Interviewer: A methionine at the very start of the target chain lies in the middle of this site, among strands and a helix. The target is the UPF0235 protein EPN97_10845 from Alphaproteobacteria, or possibly one domain of it: MPFKIHKQGVTVNVRLTPGARHDGIAGVVDAGDGKKALKISVRSPPEDGKANKELLALLAQEWGLPKSAFSLLSGDTNRQKVVLVAGDGQALFAQLAAWSASLD

The starting binder is a nanobody, numbered sequentially rather than by an antibody scheme: QVQLVESGGGSVQAGGSLRLSCAASGVTVSTVDMGWFRQAPGKQREFVAAIDSEDGSTYYADSVKGRFTITRDNAKNTMYLQMDSLKPEDTAVYYCNALVPGRSGRLRSYWGQGTQVTVSS

Backbone model:
Amino acid sequence: MPFKIHKQGVTVNVRLTPGARHDGIAGVVDAGDGKKALKISVRSPPEDGKANKELLALLAQEWGLPKSAFSLLSGDTNRQKVVLVAGDGQALFAQLAAWSASLD
Amino acid sequence: QVQLVESGGGSVQAGGSLRLSCAASGVTVSTVDMGWFRQAPGKQREFVAAIDSEDGSTYYADSVKGRFTITRDNAKNTMYLQMDSLKPEDTAVYYCNALVPGRSGRLRSYWGQGTQVTVSS
């Protein structure tokens, strides 16, 4: 899964495509070496953290969670990113696991 | 062709135990993320437990933590859910799920047929 429980909440592995024609979540992909990631496109360009800001806002809206819960743990300048969703790790994992299983 | 077949459901009294099995074919259970979901009548399907293919980490819904244990047997290509201290609230159809890579590199959810678990007071 692209999700892991973290002591502060849940981490989400993301493969981001900035500067796309349309924003959206394309699904879970194999990111190599058995790792999984959410494949996400955003319209914003990568410069000045614009794509990162749009990424966090898109996920907050998709999951119905406050934007303030979202931060970037790694990948500020890399398309492969780790996002932290702050909160109850067990509850968040259960929510996101159910959400990802329904993406088909 | 990926297939998942659940078994081991049935009726049991509160406090009892059951072990569910998910036999997989067309996929190797150690290479894909697998999990258990359940659906009670009139409710949405909810997450129960999962095992991560990358590092073998296990995850549980708060409602089952400490009572249920997810495992896999790679030699038998089978995932299990040991359910102990069963409660009437655990009554549901239980489904196994696998996330399996498709042709485009996107993962697809595969579901078993479901197995009924009924817990009586």
């Amino acid at each position: 899964m692209p999700f892991k429980i973290h002591k502060q909440g849940v981490t989400v592995n993301v493969r981001l495509t900035p500067g796309a024609r349309h924003d959206g979540i394309a699904g879970v992909v194999d990111a190599g070496d058995g790792k999984k990631a959410l494949k996400i496109s955003v319209r914003s360009p990568p410069e000045d953290g614009k794509a990162n800001k749009e990424l966090l806002a898109l996920l907050a809206q998709e999951w119905g969670l406050p934007k303030s819960a979202f931060s970037l743990l790694s990948g500020d300048t890399n398309r492969q990113k780790v996002v932290l969703v702050a909160g109850d790790g067990q509850a968040l994992f259960a929510q996101l696991a159910a959400w990802s299983a329904s993406l088909d | 062709q990926v297939q998942l077949v659940e078994s081991g459901g049935g009726s049991v009294q509160a406090g009892g135990s059951l072990r569910l099995s998910c036999a997989a074919s067309g996929v190797t259970v150690s290479t894909v993320d697998m999990g258990w979901f359940r659906q009670a009548p009139g409710k949405q399907r909810e997450f129960v437990a999962a095992i991560d293919s990358e590092d073998g980490s296990t995850y549980y819904a708060d409602s089952v933590k400490g009572r249920f244990t997810i495992t896999r047997d790679n030699a038998k290509n089978t995932m299990y859910l040991q359910m102990d201290s069963l409660k009437p609230e655990d009554t549901a159809v239980y489904y196994c799920n696998a996330l399996v890579p498709g042709r485009s590199g996107r993962l697809r959810s595969y579901w078993g047929q479901g197995t009924q678990v009924t817990v009586s007071s």

How do they meet?

Designer: Every structure and binding effect here is inferred by computation, not measured. The binder's D33, A50 and Y59 surround that methionine, M1, while its framework residues F37, F47 and W111 cover the target helix. Acidic CDR2 residues pair with target K4 and K35, and CDR3 runs along the target strand from V28 to D30. Each candidate mutates the template, meaning the best design so far.

Interviewer: Does D33N leave binding unchanged?

Designer: No, predicted binding falls sharply. In CDR1, D33 rests against target M1 and hydrogen-bonds to its backbone. With asparagine, the binder has no reliable placement. The two side chains are similar in size, so the negative charge probably matters.

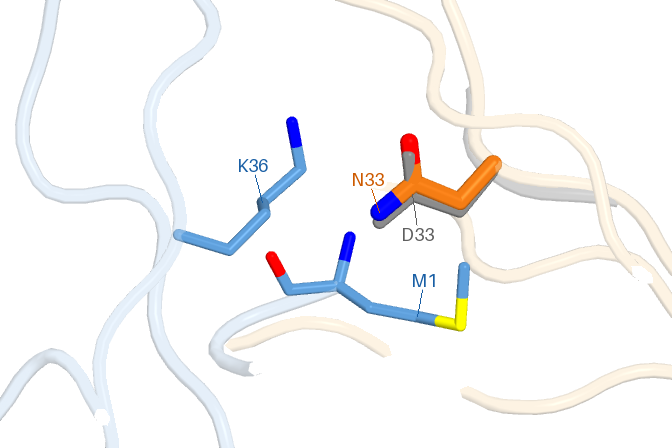
D33N is overlaid on the template's pose near target M1 and K36, with the old side chain gray, the new one orange and target residues blue. Here and below, any dashes link polar atoms that lie close in one sampled model; the text follows the consensus of the predictions, so the two can differ.

Interviewer: Does the S53E candidate lose affinity?

Designer: Yes, it is predicted to. S53 in CDR2 only grazes target G34 and K36, whereas glutamate forms a salt bridge with K36. That contact doesn't explain a loss, though another acid beside the binder's D52, E54 and D55 may be costly.

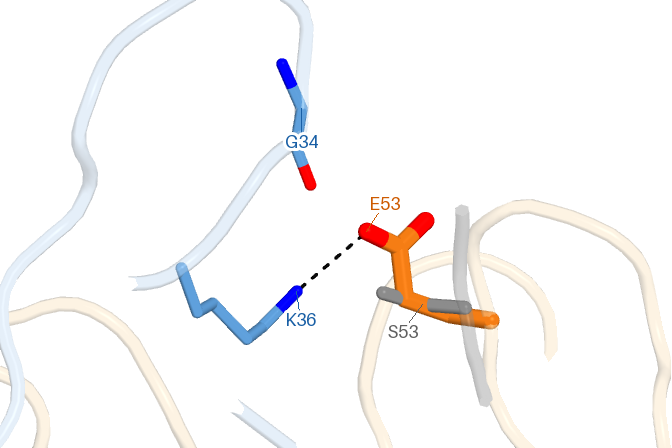
S53E is shown with target G34 and K36.

Interviewer: What would you expect P101G with G102L to do to binding?

Designer: Probably strengthen it greatly, and this becomes the template. Neither CDR3 position holds a steady target contact before or after. Elsewhere, binder S53 gains a hydrogen bond to target K36, and binder E54 stops nestling against target K35. Removing a rigid proline and moving the flexible glycine may let the loop settle better, but neither mutation can be credited alone.

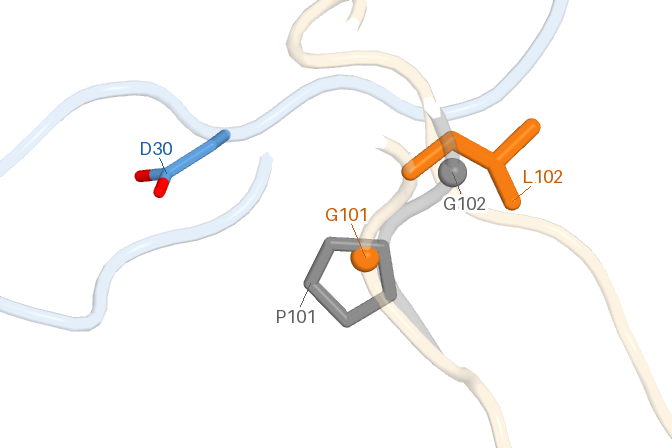
P101G and G102L are shown with target D30.

Interviewer: Does S53F with R106V leave binding unchanged?

Designer: No, modelled binding drops steeply. In the template, S53 hydrogen-bonds to target K36, and R106 in CDR3 to the backbone of target A26. Neither hydrophobic replacement can make such a side-chain bond, and the candidate has no dependable pose. Either mutation, or both, could be responsible.

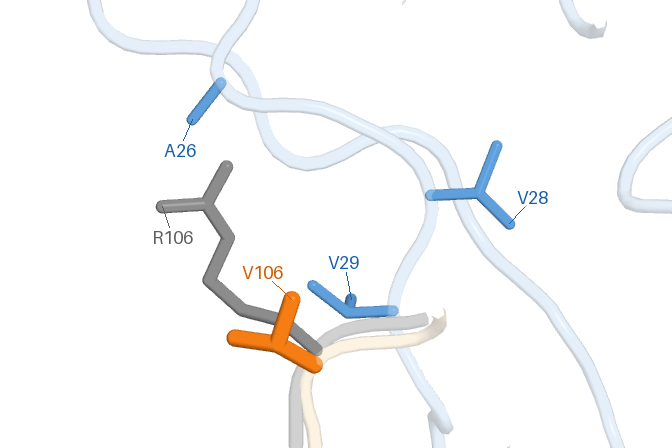
R106V is shown with target A26, V28 and V29.

Interviewer: Does the candidate with R106Y and S109D lose affinity?

Designer: Yes, the predicted loss is large. It gives up the arginine that bonds to target A26, and puts an acid in CDR3 where S109 brushes target A101 and D104. Repulsion from D104 is conceivable, but the complex is too uncertain to show it, and the two effects cannot be separated here.

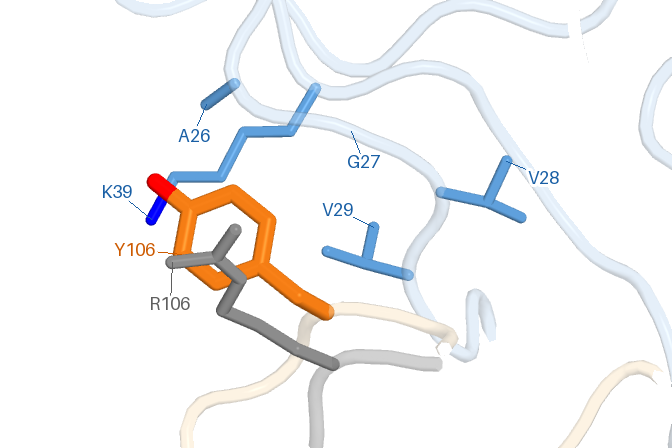
R106Y is overlaid on the template's pose near target A26, V28, V29 and K39.

Interviewer: What should G105S with S109A do to binding, if anything?

Designer: Probably weaken it, by the prediction. Serine at binder position 105 keeps glycine's backbone hydrogen bond with target D30, but nearby binder L107 no longer leans on D30. Alanine at 109 loses serine's faint contact with target A101 and D104. CDR3 may fit less closely, through either mutation.

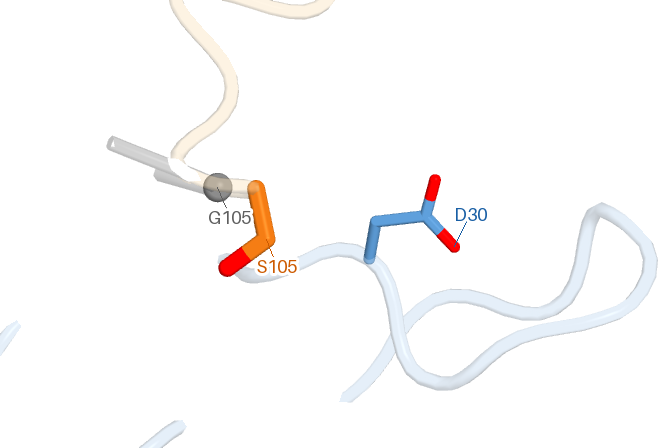
G105S is shown with target D30.

Interviewer: Does S53G leave binding unchanged?

Designer: No, computed binding goes down. Glycine lacks the hydroxyl that bonds to target K36, and the neighbouring binder E54 loses its salt bridge with target K35. A polar side chain here may help hold CDR2 against this part of the target.

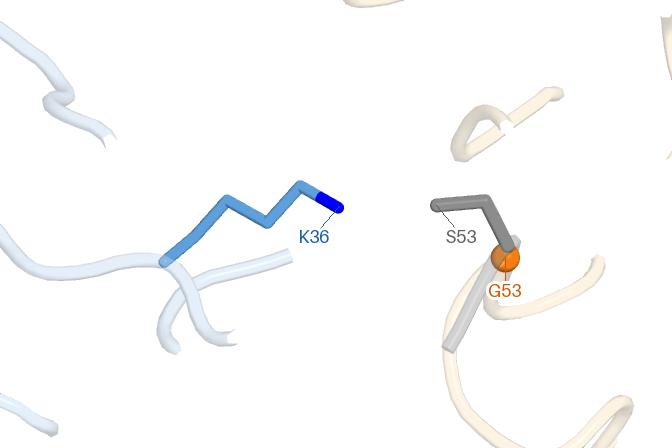
S53G is shown with target K36.

Interviewer: Does the S53Q candidate lose affinity?

Designer: No, predicted affinity is about the same, and the template keeps serine. Glutamine trades the hydrogen bond to target K36 for one to the backbone of target G34. Taken with the other substitutions, this suggests that the position suits an uncharged side chain able to hydrogen-bond.

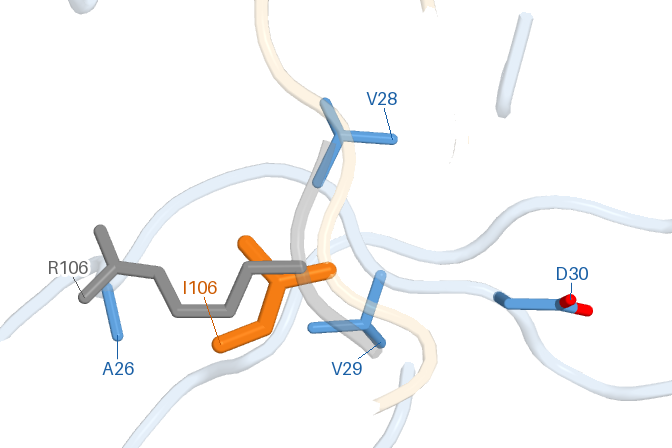
S53Q is shown with target G34 and K36.

Interviewer: What would you expect from D33I with R106I?

Designer: Probably much weaker binding. D33 bonds to the backbone of target M1, and R106 to that of target A26. Isoleucine's hydrocarbon side chain can replace neither bond, and no trustworthy pose emerges. The share of each mutation is unknown.

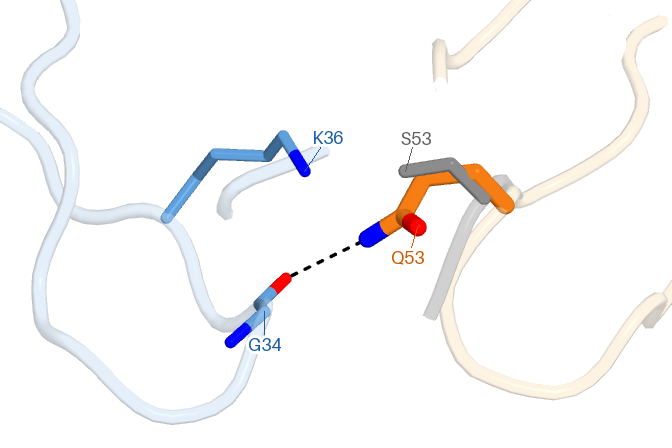
R106I is overlaid on the template's pose near target A26, V28, V29 and D30.

Interviewer: Does L107F leave binding unchanged?

Designer: No, predicted binding goes up, and F107 joins the template. Like leucine, this CDR3 phenylalanine makes a backbone hydrogen bond with target V28 and lies against V28, V29, D30 and K36. Target K36 now also forms a salt bridge with binder D33 and touches binder L99, although binder E54 loses its bridge to target K35. The larger, flat ring may organize the packing around K36.

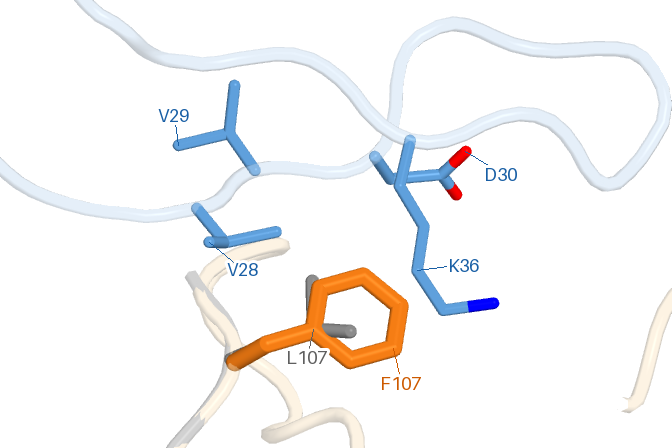
L107F is shown with target V28, V29, D30 and K36.

Interviewer: Does the candidate with D33E and Y59K lose affinity?

Designer: Yes, a great deal in the prediction, and its placement becomes uncertain. D33 engages target M1 and K36, while Y59 in CDR2 covers target M1, I5 and F93. Glutamate may be too long, and lysine brings a charge to a hydrophobic patch, but the pair isolates neither explanation.

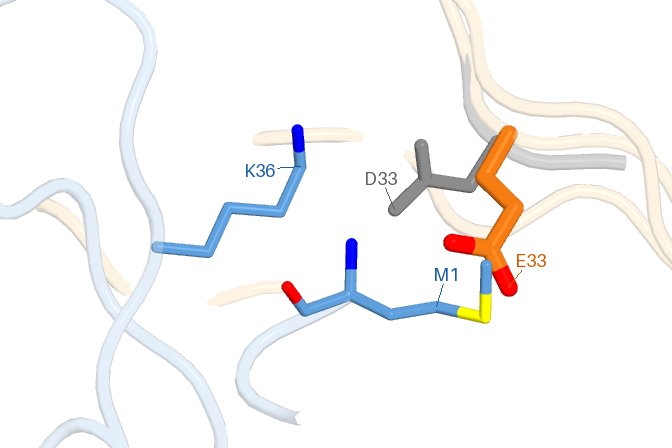
D33E is overlaid on the template's pose near target M1 and K36.

Interviewer: What would you expect R106Y to do alone?

Designer: Probably weaken binding severely. The template's arginine bonds to the backbone of target A26, and with tyrosine there is no convincing pose. This mutation is therefore enough for a large predicted loss without S109D, whose own effect stays unknown.

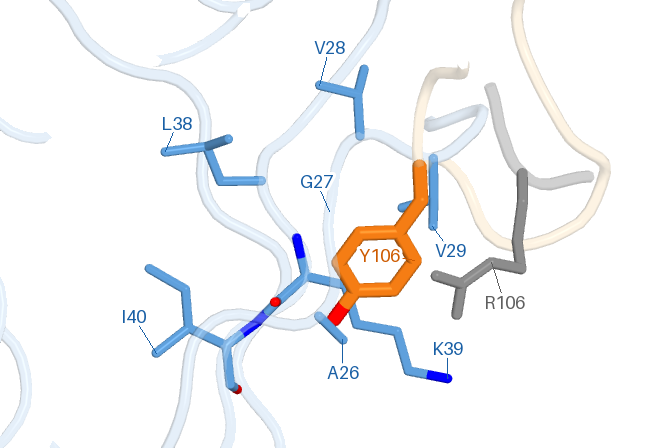
R106Y is overlaid on the template's pose near target A26 to V29 and L38 to I40.

Interviewer: Does Y59L leave binding unchanged?

Designer: No, modelled binding is far weaker. Leucine still meets target I5 and F93 but loses tyrosine's contact with M1, and binder D33 also stops pressing against M1. Hydrophobic character alone seems insufficient, and the ring's reach probably helps enclose the methionine.

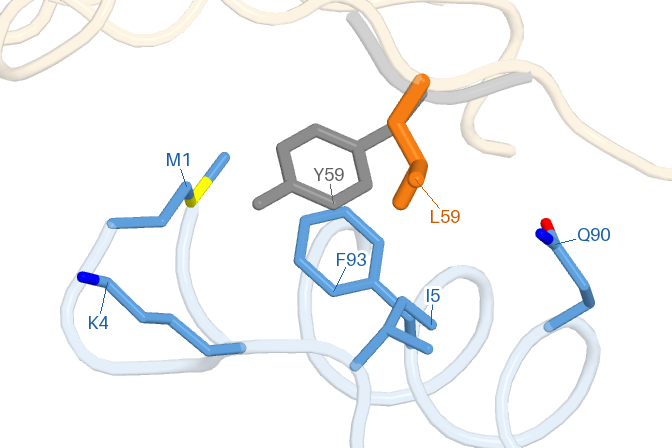
Y59L is shown with target M1, K4, I5, Q90 and F93.

Interviewer: Does the candidate with L99G and F107W lose affinity?

Designer: Yes, the computed loss is large. Glycine removes the contact between L99 in CDR3 and target K36. Tryptophan keeps its backbone bond and packing with target V28 but leaves V29, D30 and K36. Binder D33 loses its bridge to K36, and binder G105 its bond with D30, although S109 gains one to the backbone of target A101. The cluster around K36 seems to loosen, through either mutation or both.

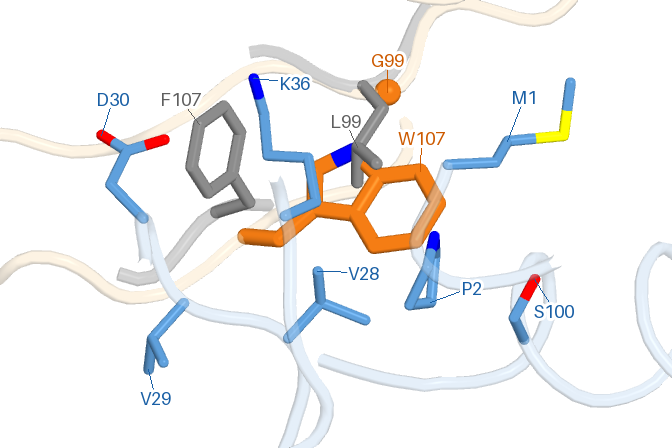
L99G and F107W are shown with target residues including V28, V29, D30 and K36.

Interviewer: What would you expect S109N to do to binding?

Designer: Probably strengthen it, and it is carried forward. In the template, S109 uses its backbone to bond to target D104. Asparagine instead hydrogen-bonds to the backbone of target S100 and A101 and rests on A101, while binder E54 regains its bridge to target K35. The longer amide plausibly suits the exposed backbone at the end of the helix.

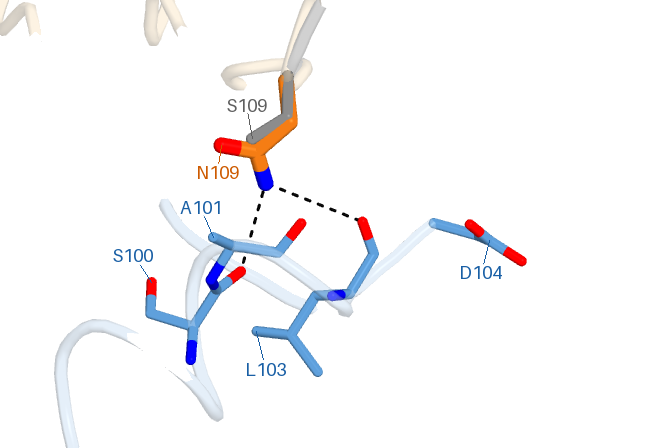
S109N is shown with target S100, A101, L103 and D104.

Interviewer: Does R106K leave binding unchanged?

Designer: Yes, predicted binding is essentially unchanged, so arginine stays. In this template R106 only skims target V28 and V29, as does lysine. The earlier bond to target A26 is thus unlikely to be the whole explanation for this position's sensitivity. A long, flexible, positive side chain may be what matters, though the contacts don't show why.

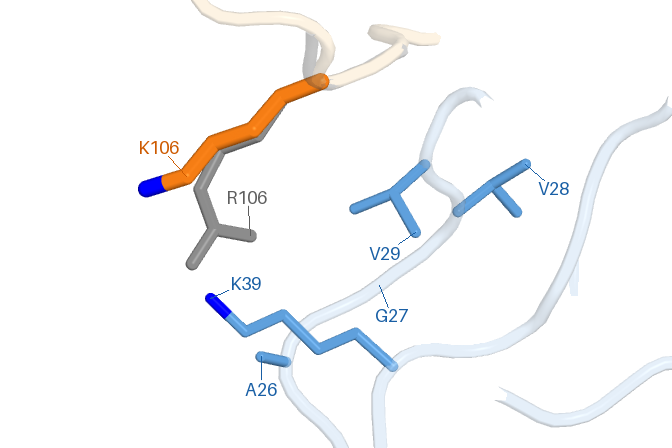
R106K is shown with target A26, V28, V29 and K39.

Interviewer: Which design comes out best overall?

Designer: The one carrying P101G, G102L, L107F and S109N, which has a confidently modelled interface and is predicted to bind far better than the start: QVQLVESGGGSVQAGGSLRLSCAASGVTVSTVDMGWFRQAPGKQREFVAAIDSEDGSTYYADSVKGRFTITRDNAKNTMYLQMDSLKPEDTAVYYCNALVGLRSGRFRNYWGQGTQVTVSS

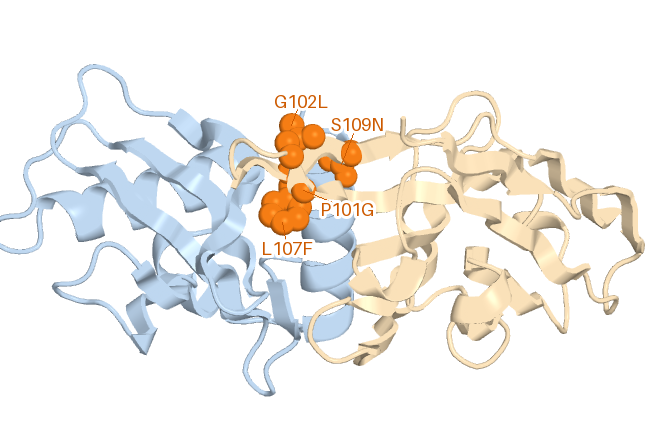
The final complex is shown with the target pale blue, the binder pale orange and the side chains that differ from the start as orange spheres.

Interviewer: What does this target want from a binder?

Designer: The predictions favor enclosing target M1 with a short acid at binder position 33 and an aromatic ring at 59. They favor CDR3 backbone pairing with target V28 and D30, with binder F107 and L99 against target K36. Elsewhere in the binder, they prefer G101 and L102 together, asparagine at 109, a neutral polar residue at 53, and arginine or lysine at 106. The framework aromatics on the helix and the CDR2 acids facing target K4 and K35 persist, though no candidate tests them.

The predictions argue against neutralizing D33, shortening Y59 to leucine, or placing tyrosine at 106 or glutamate or glycine at 53. They also disfavor L99G with F107W, and G105S with S109A, although those are judged only as pairs.